# An antibody Fv against a bacterial short subunit dehydrogenase

A glutamate on a target helix, with an arginine immediately after it, formed the most distinctive feature of this site. In the starting antibody Fv, both light-chain CDR loops L1 and L3 converged on it. The target was a bacterial short subunit dehydrogenase, possibly a single domain of it. All structures and binding effects described here were estimates from structure prediction, and none was measured.

Target sequence: MPTIAIVGAGPRLGLSIAKVFGRNGFSVALVARTQDKLDRLAVELGESGIDAAGFAADIMDRPPLIAAFTGIKERFGTIDVLEFSPAPHNPVPGITMTGPPPPPPSAPGC

Starting Fv: VH: QVQLVQSGAEVKKPGASVKVSCKASGYGVERLSIHWVRQAPGQGLEWMGRIGLNDGETKYAPRLQDRVTMTRDTSTSTVYMELSSLRSEDTAVYYCASEKSIRYYWGQGTTVTVSS VL: DVVMTQSPLSLPVTLGQPASISCKSSQSLPPWLAYLLLNWFQQRPGQSPRRLIYQASRRDPGVPDRFSGSGSGTDFTLKISRVEAEDVGVYYCLQLLNGLRLFGQGTRLEIK

Backbone model:
Amino acid sequence: MPTIAIVGAGPRLGLSIAKVFGRNGFSVALVARTQDKLDRLAVELGESGIDAAGFAADIMDRPPLIAAFTGIKERFGTIDVLEFSPAPHNPVPGITMTGPPPPPPSAPGC
Amino acid sequence: QVQLVQSGAEVKKPGASVKVSCKASGYGVERLSIHWVRQAPGQGLEWMGRIGLNDGETKYAPRLQDRVTMTRDTSTSTVYMELSSLRSEDTAVYYCASEKSIRYYWGQGTTVTVSS
Amino acid sequence: DVVMTQSPLSLPVTLGQPASISCKSSQSLPPWLAYLLLNWFQQRPGQSPRRLIYQASRRDPGVPDRFSGSGSGTDFTLKISRVEAEDVGVYYCLQLLNGLRLFGQGTRLEIK
Repeated sequence: MPTIAIVGAGPRLGLSIAKVFGRNGFSVALVARTQDKLDRLAVELGESGIDAAGFAADIMDRPPLIAAFTGIKERFGTIDVLEFSPAPHNPVPGITMTGPPPPPPSAPGC
Repeated sequence: QVQLVQSGAEVKKPGASVKVSCKASGYGVERLSIHWVRQAPGQGLEWMGRIGLNDGETKYAPRLQDRVTMTRDTSTSTVYMELSSLRSEDTAVYYCASEKSIRYYWGQGTTVTVSS
Repeated sequence: DVVMTQSPLSLPVTLGQPASISCKSSQSLPPWLAYLLLNWFQQRPGQSPRRLIYQASRRDPGVPDRFSGSGSGTDFTLKISRVEAEDVGVYYCLQLLNGLRLFGQGTRLEIK
């Protein structure tokens, strides 16, 4: 069973990505700071027939984030796709920020 | 909701094999990992292994890996657990179980009796 | 080999009083990892098991709030704030580890 991990999952974009992959046979792991929000998303995805679970972690805190990925592998077996939030946005003074931030690096090997 | 329904009770002699089925029904069951757990009379739960319904990938408990085989039929969403070279110690209730999202589902159990 | 050890193995409790069940892993895992991988199950007499708690402290839907879970690292606890007659049964912890599922040996809860 392929698995997507969605880091920075929210109720709008993260849920939409989760539904697209879930309908295409992926299990869905949701990673974000707030477990209550993750549980609500997992329930909604489950009502659509998608196997989903939340793994609370702050992306700025490496040890809990690494544990979240290990937990995903224990729950689902693999991580085949990693969807990561865009890199932090640091605007240049005096310039209007209208472009997207640079894409994050490729997912590391787990 | 997911429902897991198991085959009926079995009586076997030592040295025989037994094959227990578990049929999954509900939304998205084809993606589930189905676990087998047994419970000897008066004893605790023992995890035997798991099989993915979609991919057929298996993981077995080390103590049983030489005797247990799990298979699946995707067209019926059914998994099978076969235990060979049966001993009296294999007398137990055999459960299938699966986690989907934040819920956990169990079959009704299948009693297997191994007696001379 | 990793073993999950429960204590006590037999727990007689007076109705309405609290109960506490311990589960200890023989392998030290980082607290945040072990927390994500620890579950609790209840098996009432004559019934299939039922999960109560996942990720050490989160109740499954429909589980009464008198059940709570806590712990990290190697030591986990299931508490029942006020025992009711329907709570009679055997309680199991389960830890996910390296693709395996490791049950504790069970704690039998009985009414005195």

Residues were numbered sequentially along each chain, without an antibody numbering scheme. Each candidate was made from, and compared with, the incumbent, meaning the best design up to that point.

## The light chain and the target helices

The first candidate combined light-chain R to S at position 58 with N to Y at position 98. R58 had rested against target Q35 and formed salt bridges with D36 and D39, while the backbone of N98 had hydrogen-bonded to target E74. Under these replacements, predicted affinity moved sharply downward, and no reliable binding arrangement emerged. Serine could not pair its way into two salt bridges, and tyrosine may have crowded CDR-L3, but the two effects could not be separated.

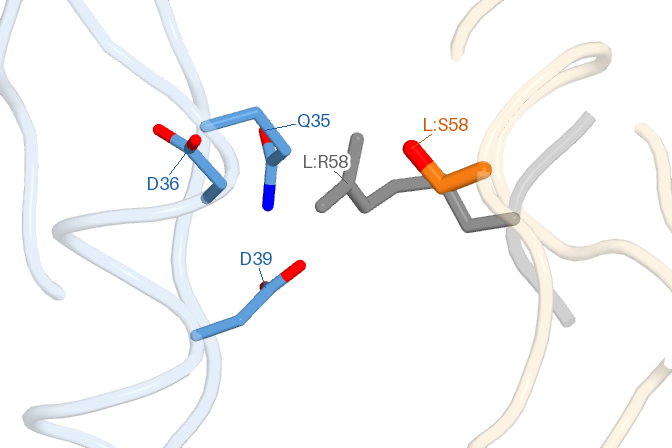
Light-chain R to S at position 58 near target Q35, D36 and D39, with the old side chain in gray, the new one in orange and target residues in blue. In every panel, a dashed line is a polar contact in that particular model; some don't hold up in repeat predictions, and the text doesn't count them.

Light-chain R101, which had hydrogen-bonded to the backbone of target E74, was changed from R to M. Given this replacement, the candidate was expected to fall far short of the incumbent in binding, and it could not be placed on the target with confidence. Methionine offered length but no charge or hydrogen-bond donor, suggesting that the arginine's polar end helped anchor the Fv.

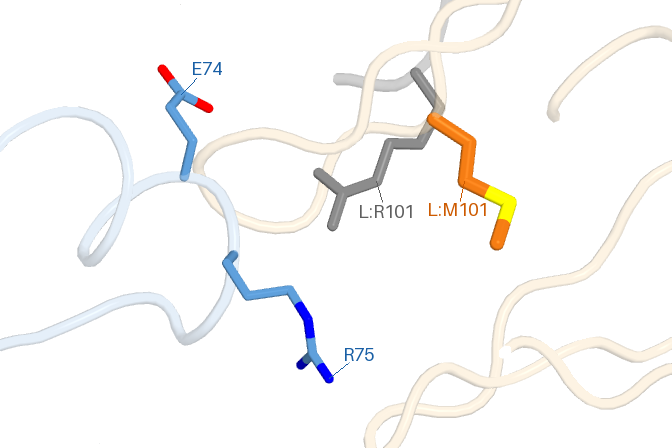
Light-chain R to M at position 101, overlaid on the earlier design's pose, with target E74 and R75.

Light-chain L to A at position 33 shortened a side chain that had lain against target A67 and T70. This variant was predicted to lose affinity. A33 reached only A67; elsewhere, heavy-chain Y27 gained contact with target S48 and heavy-chain K100 lost contact with D51. A methyl group probably covered too little of the helix face.

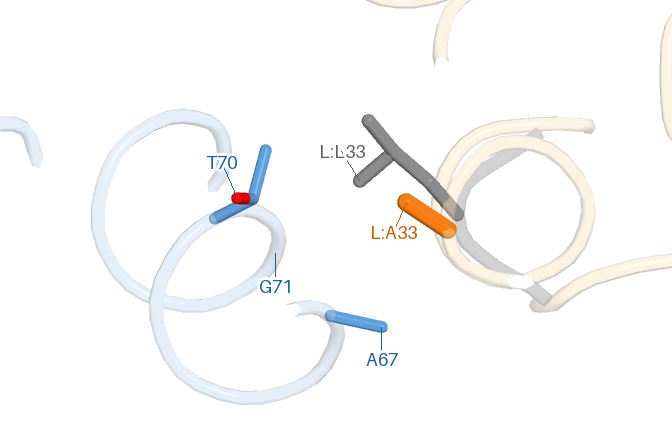
Light-chain L to A at position 33, with target A67, T70 and G71.

## The heavy chain and the loop around target G49

Heavy-chain E to Y at position 99 was paired with K to S at position 100. E99 had formed a salt bridge with target R75, and K100 had hydrogen-bonded to the backbone of target G46 while touching G49 and D51. Under this pair, modelled affinity dropped steeply, and the complex had no dependable geometry. Loss of the charge pair, loss of the long side chain at position 100, or both could have been responsible.

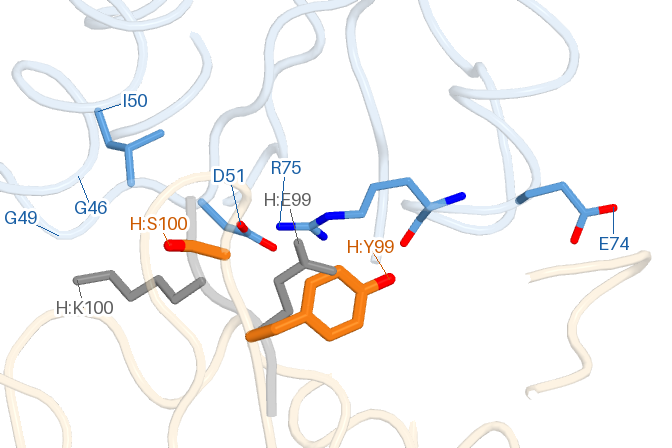
Heavy-chain E to Y at position 99 and K to S at position 100, overlaid on the earlier design's pose, with target G46, G49, D51 and R75.

Heavy-chain G to T at position 28 added a side chain where glycine had only grazed target G49. Given this replacement, the candidate was expected to bind less well than the incumbent. T28 settled against G49, and neighbouring Y27 gained contact with target S48, including a hydrogen bond to its backbone. Light-chain L37 reached target G71, while light-chain L96 left E74. These mostly added contacts did not explain the decline; the loop may have needed glycine's backbone freedom.

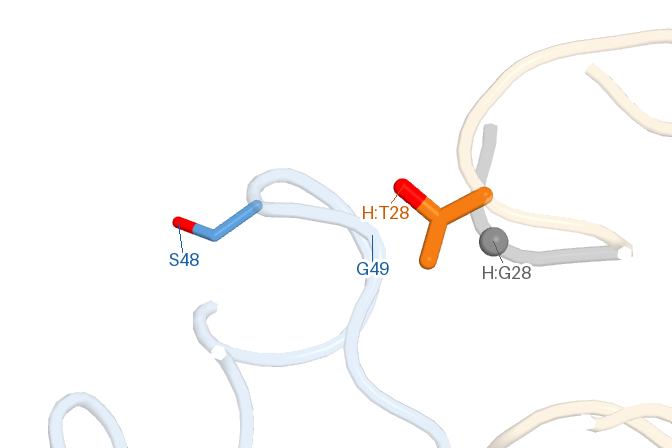
Heavy-chain G to T at position 28, with target S48 and G49.

Heavy-chain K to F at position 100 exchanged the lysine that had contacted target G46, G49 and D51 for an aromatic residue. The variant was predicted to gain affinity and became the incumbent. F100 lay across G46, G49, I50 and D51. The lysine's hydrogen bond was gone, as was one from heavy-chain S101 to the backbone of target A52. Glycines leave the backbone exposed, and a flat ring probably covered that surface well enough to outweigh both losses.

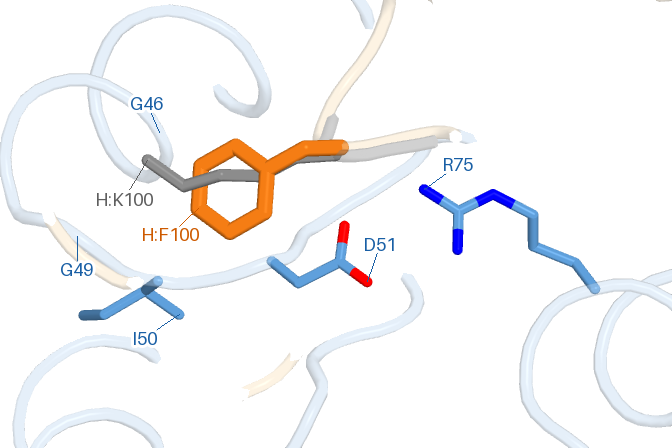
Heavy-chain K to F at position 100, with target G46, G49, I50 and D51.

Heavy-chain R to L at position 31 was combined with light-chain L to D at position 37. R31 had touched target M1 and hydrogen-bonded to the backbone of G22, while L37 had rested on target E74. Under these replacements, computed affinity fell substantially. L31 contacted target G25 instead, and light-chain W32 shifted from target P64 to A67. D37 placed a negative charge close to E74, making repulsion a plausible cause, although neither replacement was tested alone.

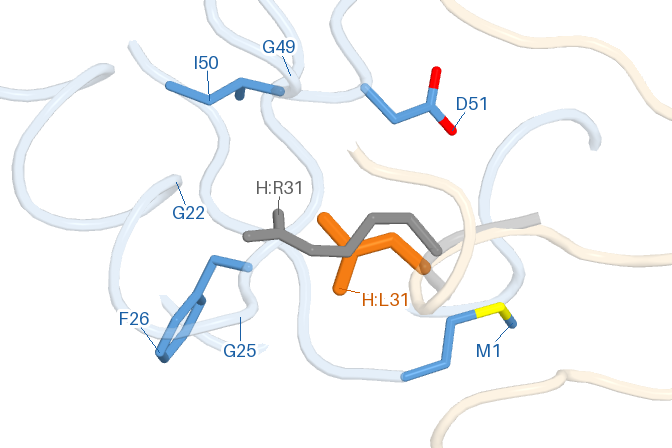
Heavy-chain R to L at position 31, with target M1, G22 and G25.

The same heavy-chain arginine, still contacting target M1 and G22, was then changed by itself, R to N at position 31. Given asparagine, the candidate was expected to surpass the incumbent in binding, and it was carried forward with F100. N31 kept the M1 contact and gave up the G22 hydrogen bond, so the contacts did not account for the gain. A compact, neutral side chain may have been easier to accommodate beside the target's N terminus.

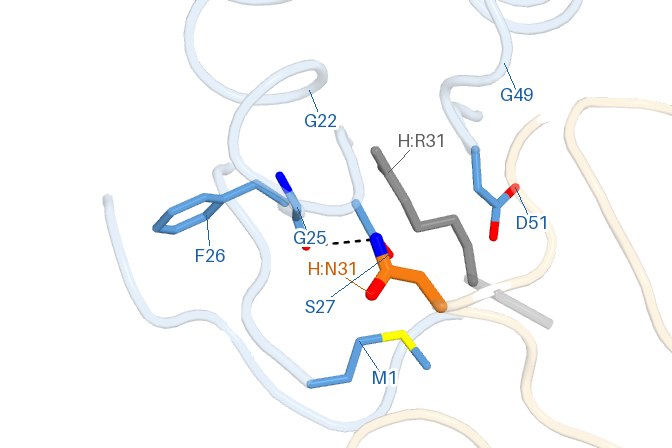
Heavy-chain R to N at position 31, with target M1, G22 and G25.

Heavy-chain L to K at position 32 accompanied F to R at position 100. L32 had made no consistent target contact, whereas F100 had covered target G46, G49, I50 and D51. This variant was predicted to lose a great deal of affinity. Both new residues touched D51, R100 hydrogen-bonded to the backbones of G46 and G49, and heavy-chain S101 bonded to those of I50 and A52. The extra polar contacts apparently could not offset losing the ring or accommodating two new charges; the share of each replacement was unresolved.

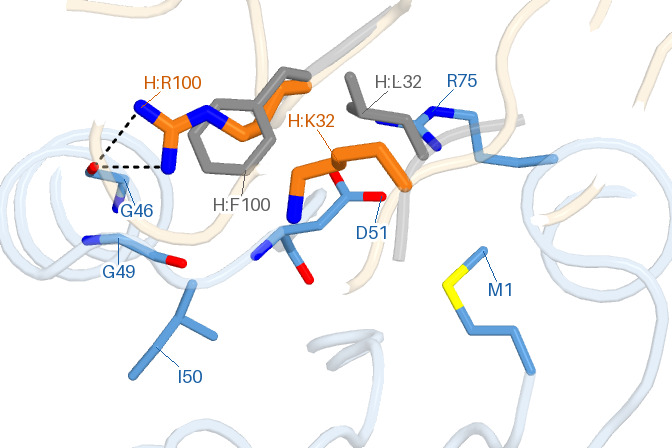
Heavy-chain F to R at position 100 and L to K at position 32, with target G46, G49, I50 and D51.

Heavy-chain G to N at position 28 placed an amide at the glycine that skimmed target G49. Under this replacement, predicted affinity moved downward, although N28 both touched G49 and hydrogen-bonded to its backbone. Two different side chains had now added contacts here and fared worse, consistent with a loop conformation that favored glycine.

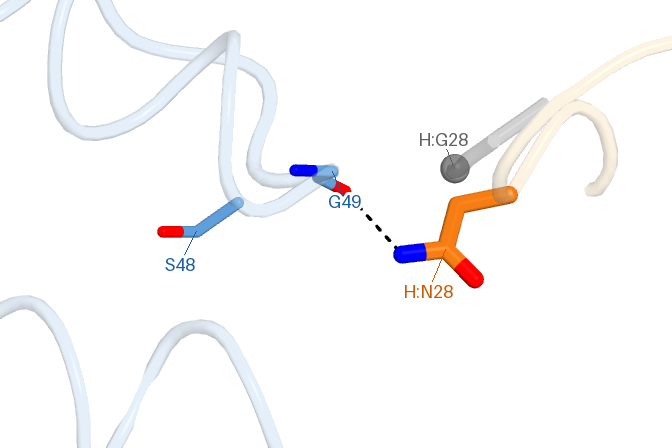
Heavy-chain G to N at position 28, with target S48 and G49.

## The light-chain loops and framework surroundings

Light-chain L to F at position 36 enlarged a residue that had touched target A67. Given phenylalanine, the candidate was expected to roughly equal the incumbent in binding, and leucine was retained. F36 reached target F55 and A68 as well as A67. The position seemed to have room for a ring without rewarding the extra coverage.

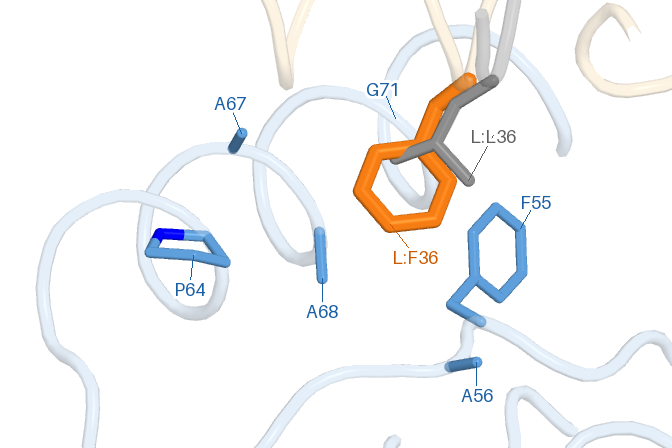
Light-chain L to F at position 36, with target F55, A67 and A68.

Light-chain R to Q at position 58 altered only the arginine that had contacted target Q35 and paired with D36 and D39. The variant was predicted to suffer a large loss of affinity. Q58 still touched Q35, but both salt bridges disappeared. A long, polar side chain was evidently insufficient, which pointed to positive charge as the requirement and agreed with the earlier serine-containing candidate.

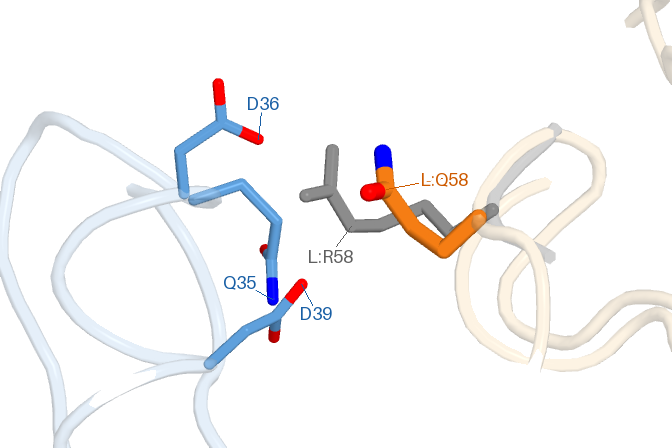
Light-chain R to Q at position 58, with target Q35, D36 and D39.

Light-chain W to Y at position 32 was combined with L to P at position 96. W32 had lain against target P63 and P64, and L96 against target E74. Under this pair, modelled affinity moved upward, and both replacements entered the incumbent. Y32 retained only P64, P96 made marginal contact with E74, and light-chain framework residue Y54 gained packing against target D39. The contacts offered little explanation. Proline may have stiffened CDR-L3, or the smaller ring may have fitted better, but neither could be credited individually.

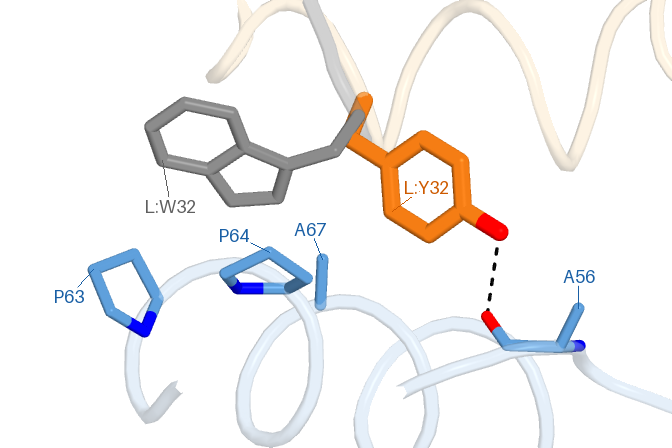
Light-chain W to Y at position 32, with target P63, P64 and A67.

## CDR-H3 and neighbouring contacts

Heavy-chain F to M at position 100 put a flexible hydrophobic chain in place of the ring spanning target G46, G49, I50 and D51. Given methionine, the candidate was expected to fall short of the incumbent in binding. M100 kept three of those neighbours but missed G46. Heavy-chain Y27 lost target G49, while heavy-chain S101 gained hydrogen bonds to the backbones of I50 and A52. Hydrophobicity alone appeared to be a poor substitute for a broad, rigid face.

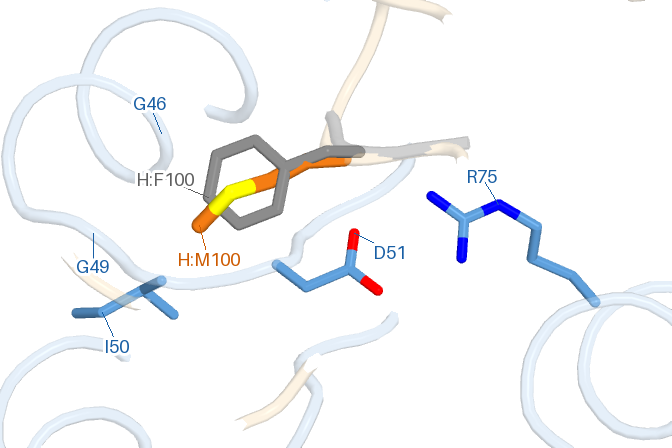
Heavy-chain F to M at position 100, with target G46, G49, I50 and D51.

Heavy-chain F to Y at position 100 added a hydroxyl to the ring lying on that same target patch. This variant was predicted to keep about the same affinity, and phenylalanine stayed. Y100 contacted G46, I50 and D51 and hydrogen-bonded to the backbones of G46 and I50, but no longer rested on G49; heavy-chain Y27 also lost target S48. The aromatic ring thus seemed to be the useful feature, with the hydroxyl bringing no net benefit.

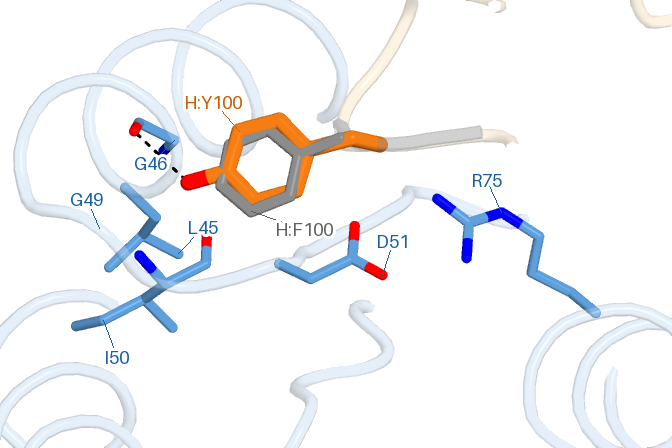
Heavy-chain F to Y at position 100, with target G46, G49, I50 and D51.

Heavy-chain Y to Q at position 27 was paired with light-chain L to I at position 97. Y27 had touched target S48 and G49, and L97 had only brushed target E74. Under these replacements, computed affinity scarcely moved, and neither was adopted. Q27 kept G49 alone, and I97 remained peripheral. Both positions were probably tolerant, although opposing effects could have cancelled.

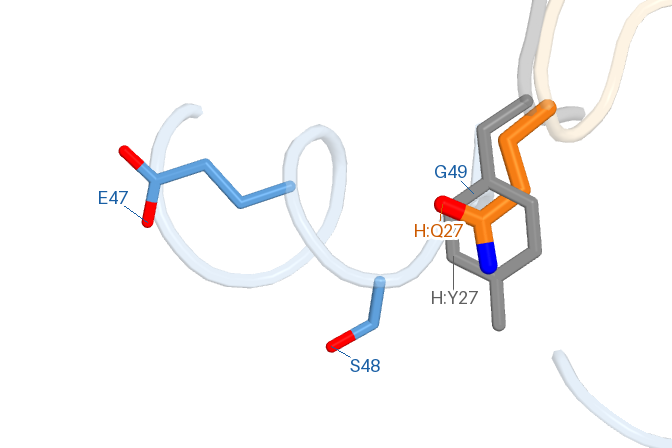
Heavy-chain Y to Q at position 27, with target S48 and G49.

Heavy-chain S to T at position 101 added a methyl group to a serine that had hydrogen-bonded to the backbone of target A42 and, through its own backbone, to target D51 and R75. Given threonine, the candidate was expected to match the incumbent in binding, and serine was kept. T101 traded the A42 hydrogen bond for packing while preserving both backbone bonds, which may have been the more important interactions.

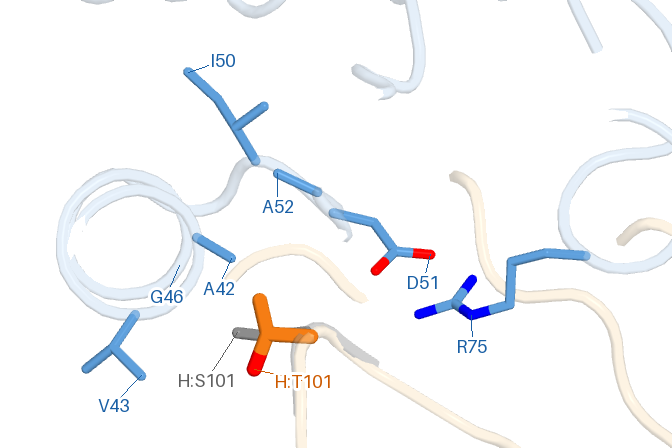
Heavy-chain S to T at position 101, with target A42, D51 and R75.

## The assembled interface

The best design overall carried heavy-chain R to N at position 31 and K to F at position 100, together with light-chain W to Y at position 32 and L to P at position 96. It was predicted to bind far better than the starting Fv, and its interface was modelled with confidence.

Final Fv: VH: QVQLVQSGAEVKKPGASVKVSCKASGYGVENLSIHWVRQAPGQGLEWMGRIGLNDGETKYAPRLQDRVTMTRDTSTSTVYMELSSLRSEDTAVYYCASEFSIRYYWGQGTTVTVSS VL: DVVMTQSPLSLPVTLGQPASISCKSSQSLPPYLAYLLLNWFQQRPGQSPRRLIYQASRRDPGVPDRFSGSGSGTDFTLKISRVEAEDVGVYYCLQPLNGLRLFGQGTRLEIK

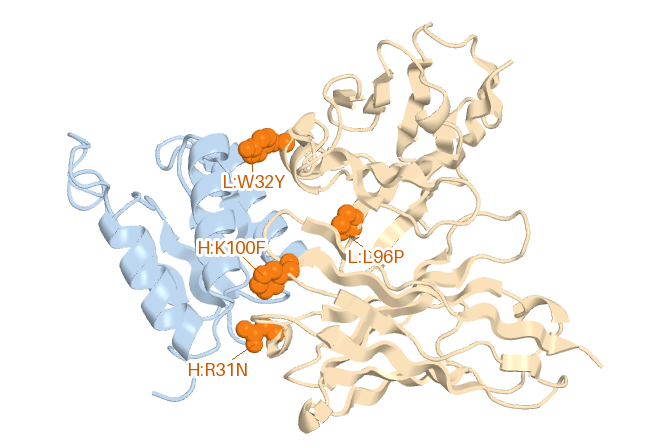
The whole final complex, with the target in pale blue, the binder in pale orange and side chains that differ from the start as orange spheres.

The predictions favored two arginine anchors: light-chain R58 opposite target D36 and D39, and light-chain R101 at the backbone of target E74. They also favored an aromatic ring, F or Y, at heavy-chain position 100 over target G46 to D51. Around these, the model retained the salt bridge from heavy-chain E99 to target R75 and backbone hydrogen bonds from heavy-chain S101 and light-chain N98 and G99, though the value of those bonds was not isolated.

At the edges, the predictions preferred glycine at heavy-chain position 28, asparagine over arginine at heavy-chain position 31, and leucine over alanine at light-chain position 33. Light-chain Y32 and P96 were supported only as a pair. The changes to avoid were neutralizing either arginine anchor, giving up the ring at heavy-chain position 100 and, less certainly, placing an acid beside target E74. Additional contacts or hydrogen bonds did not by themselves signal stronger predicted binding.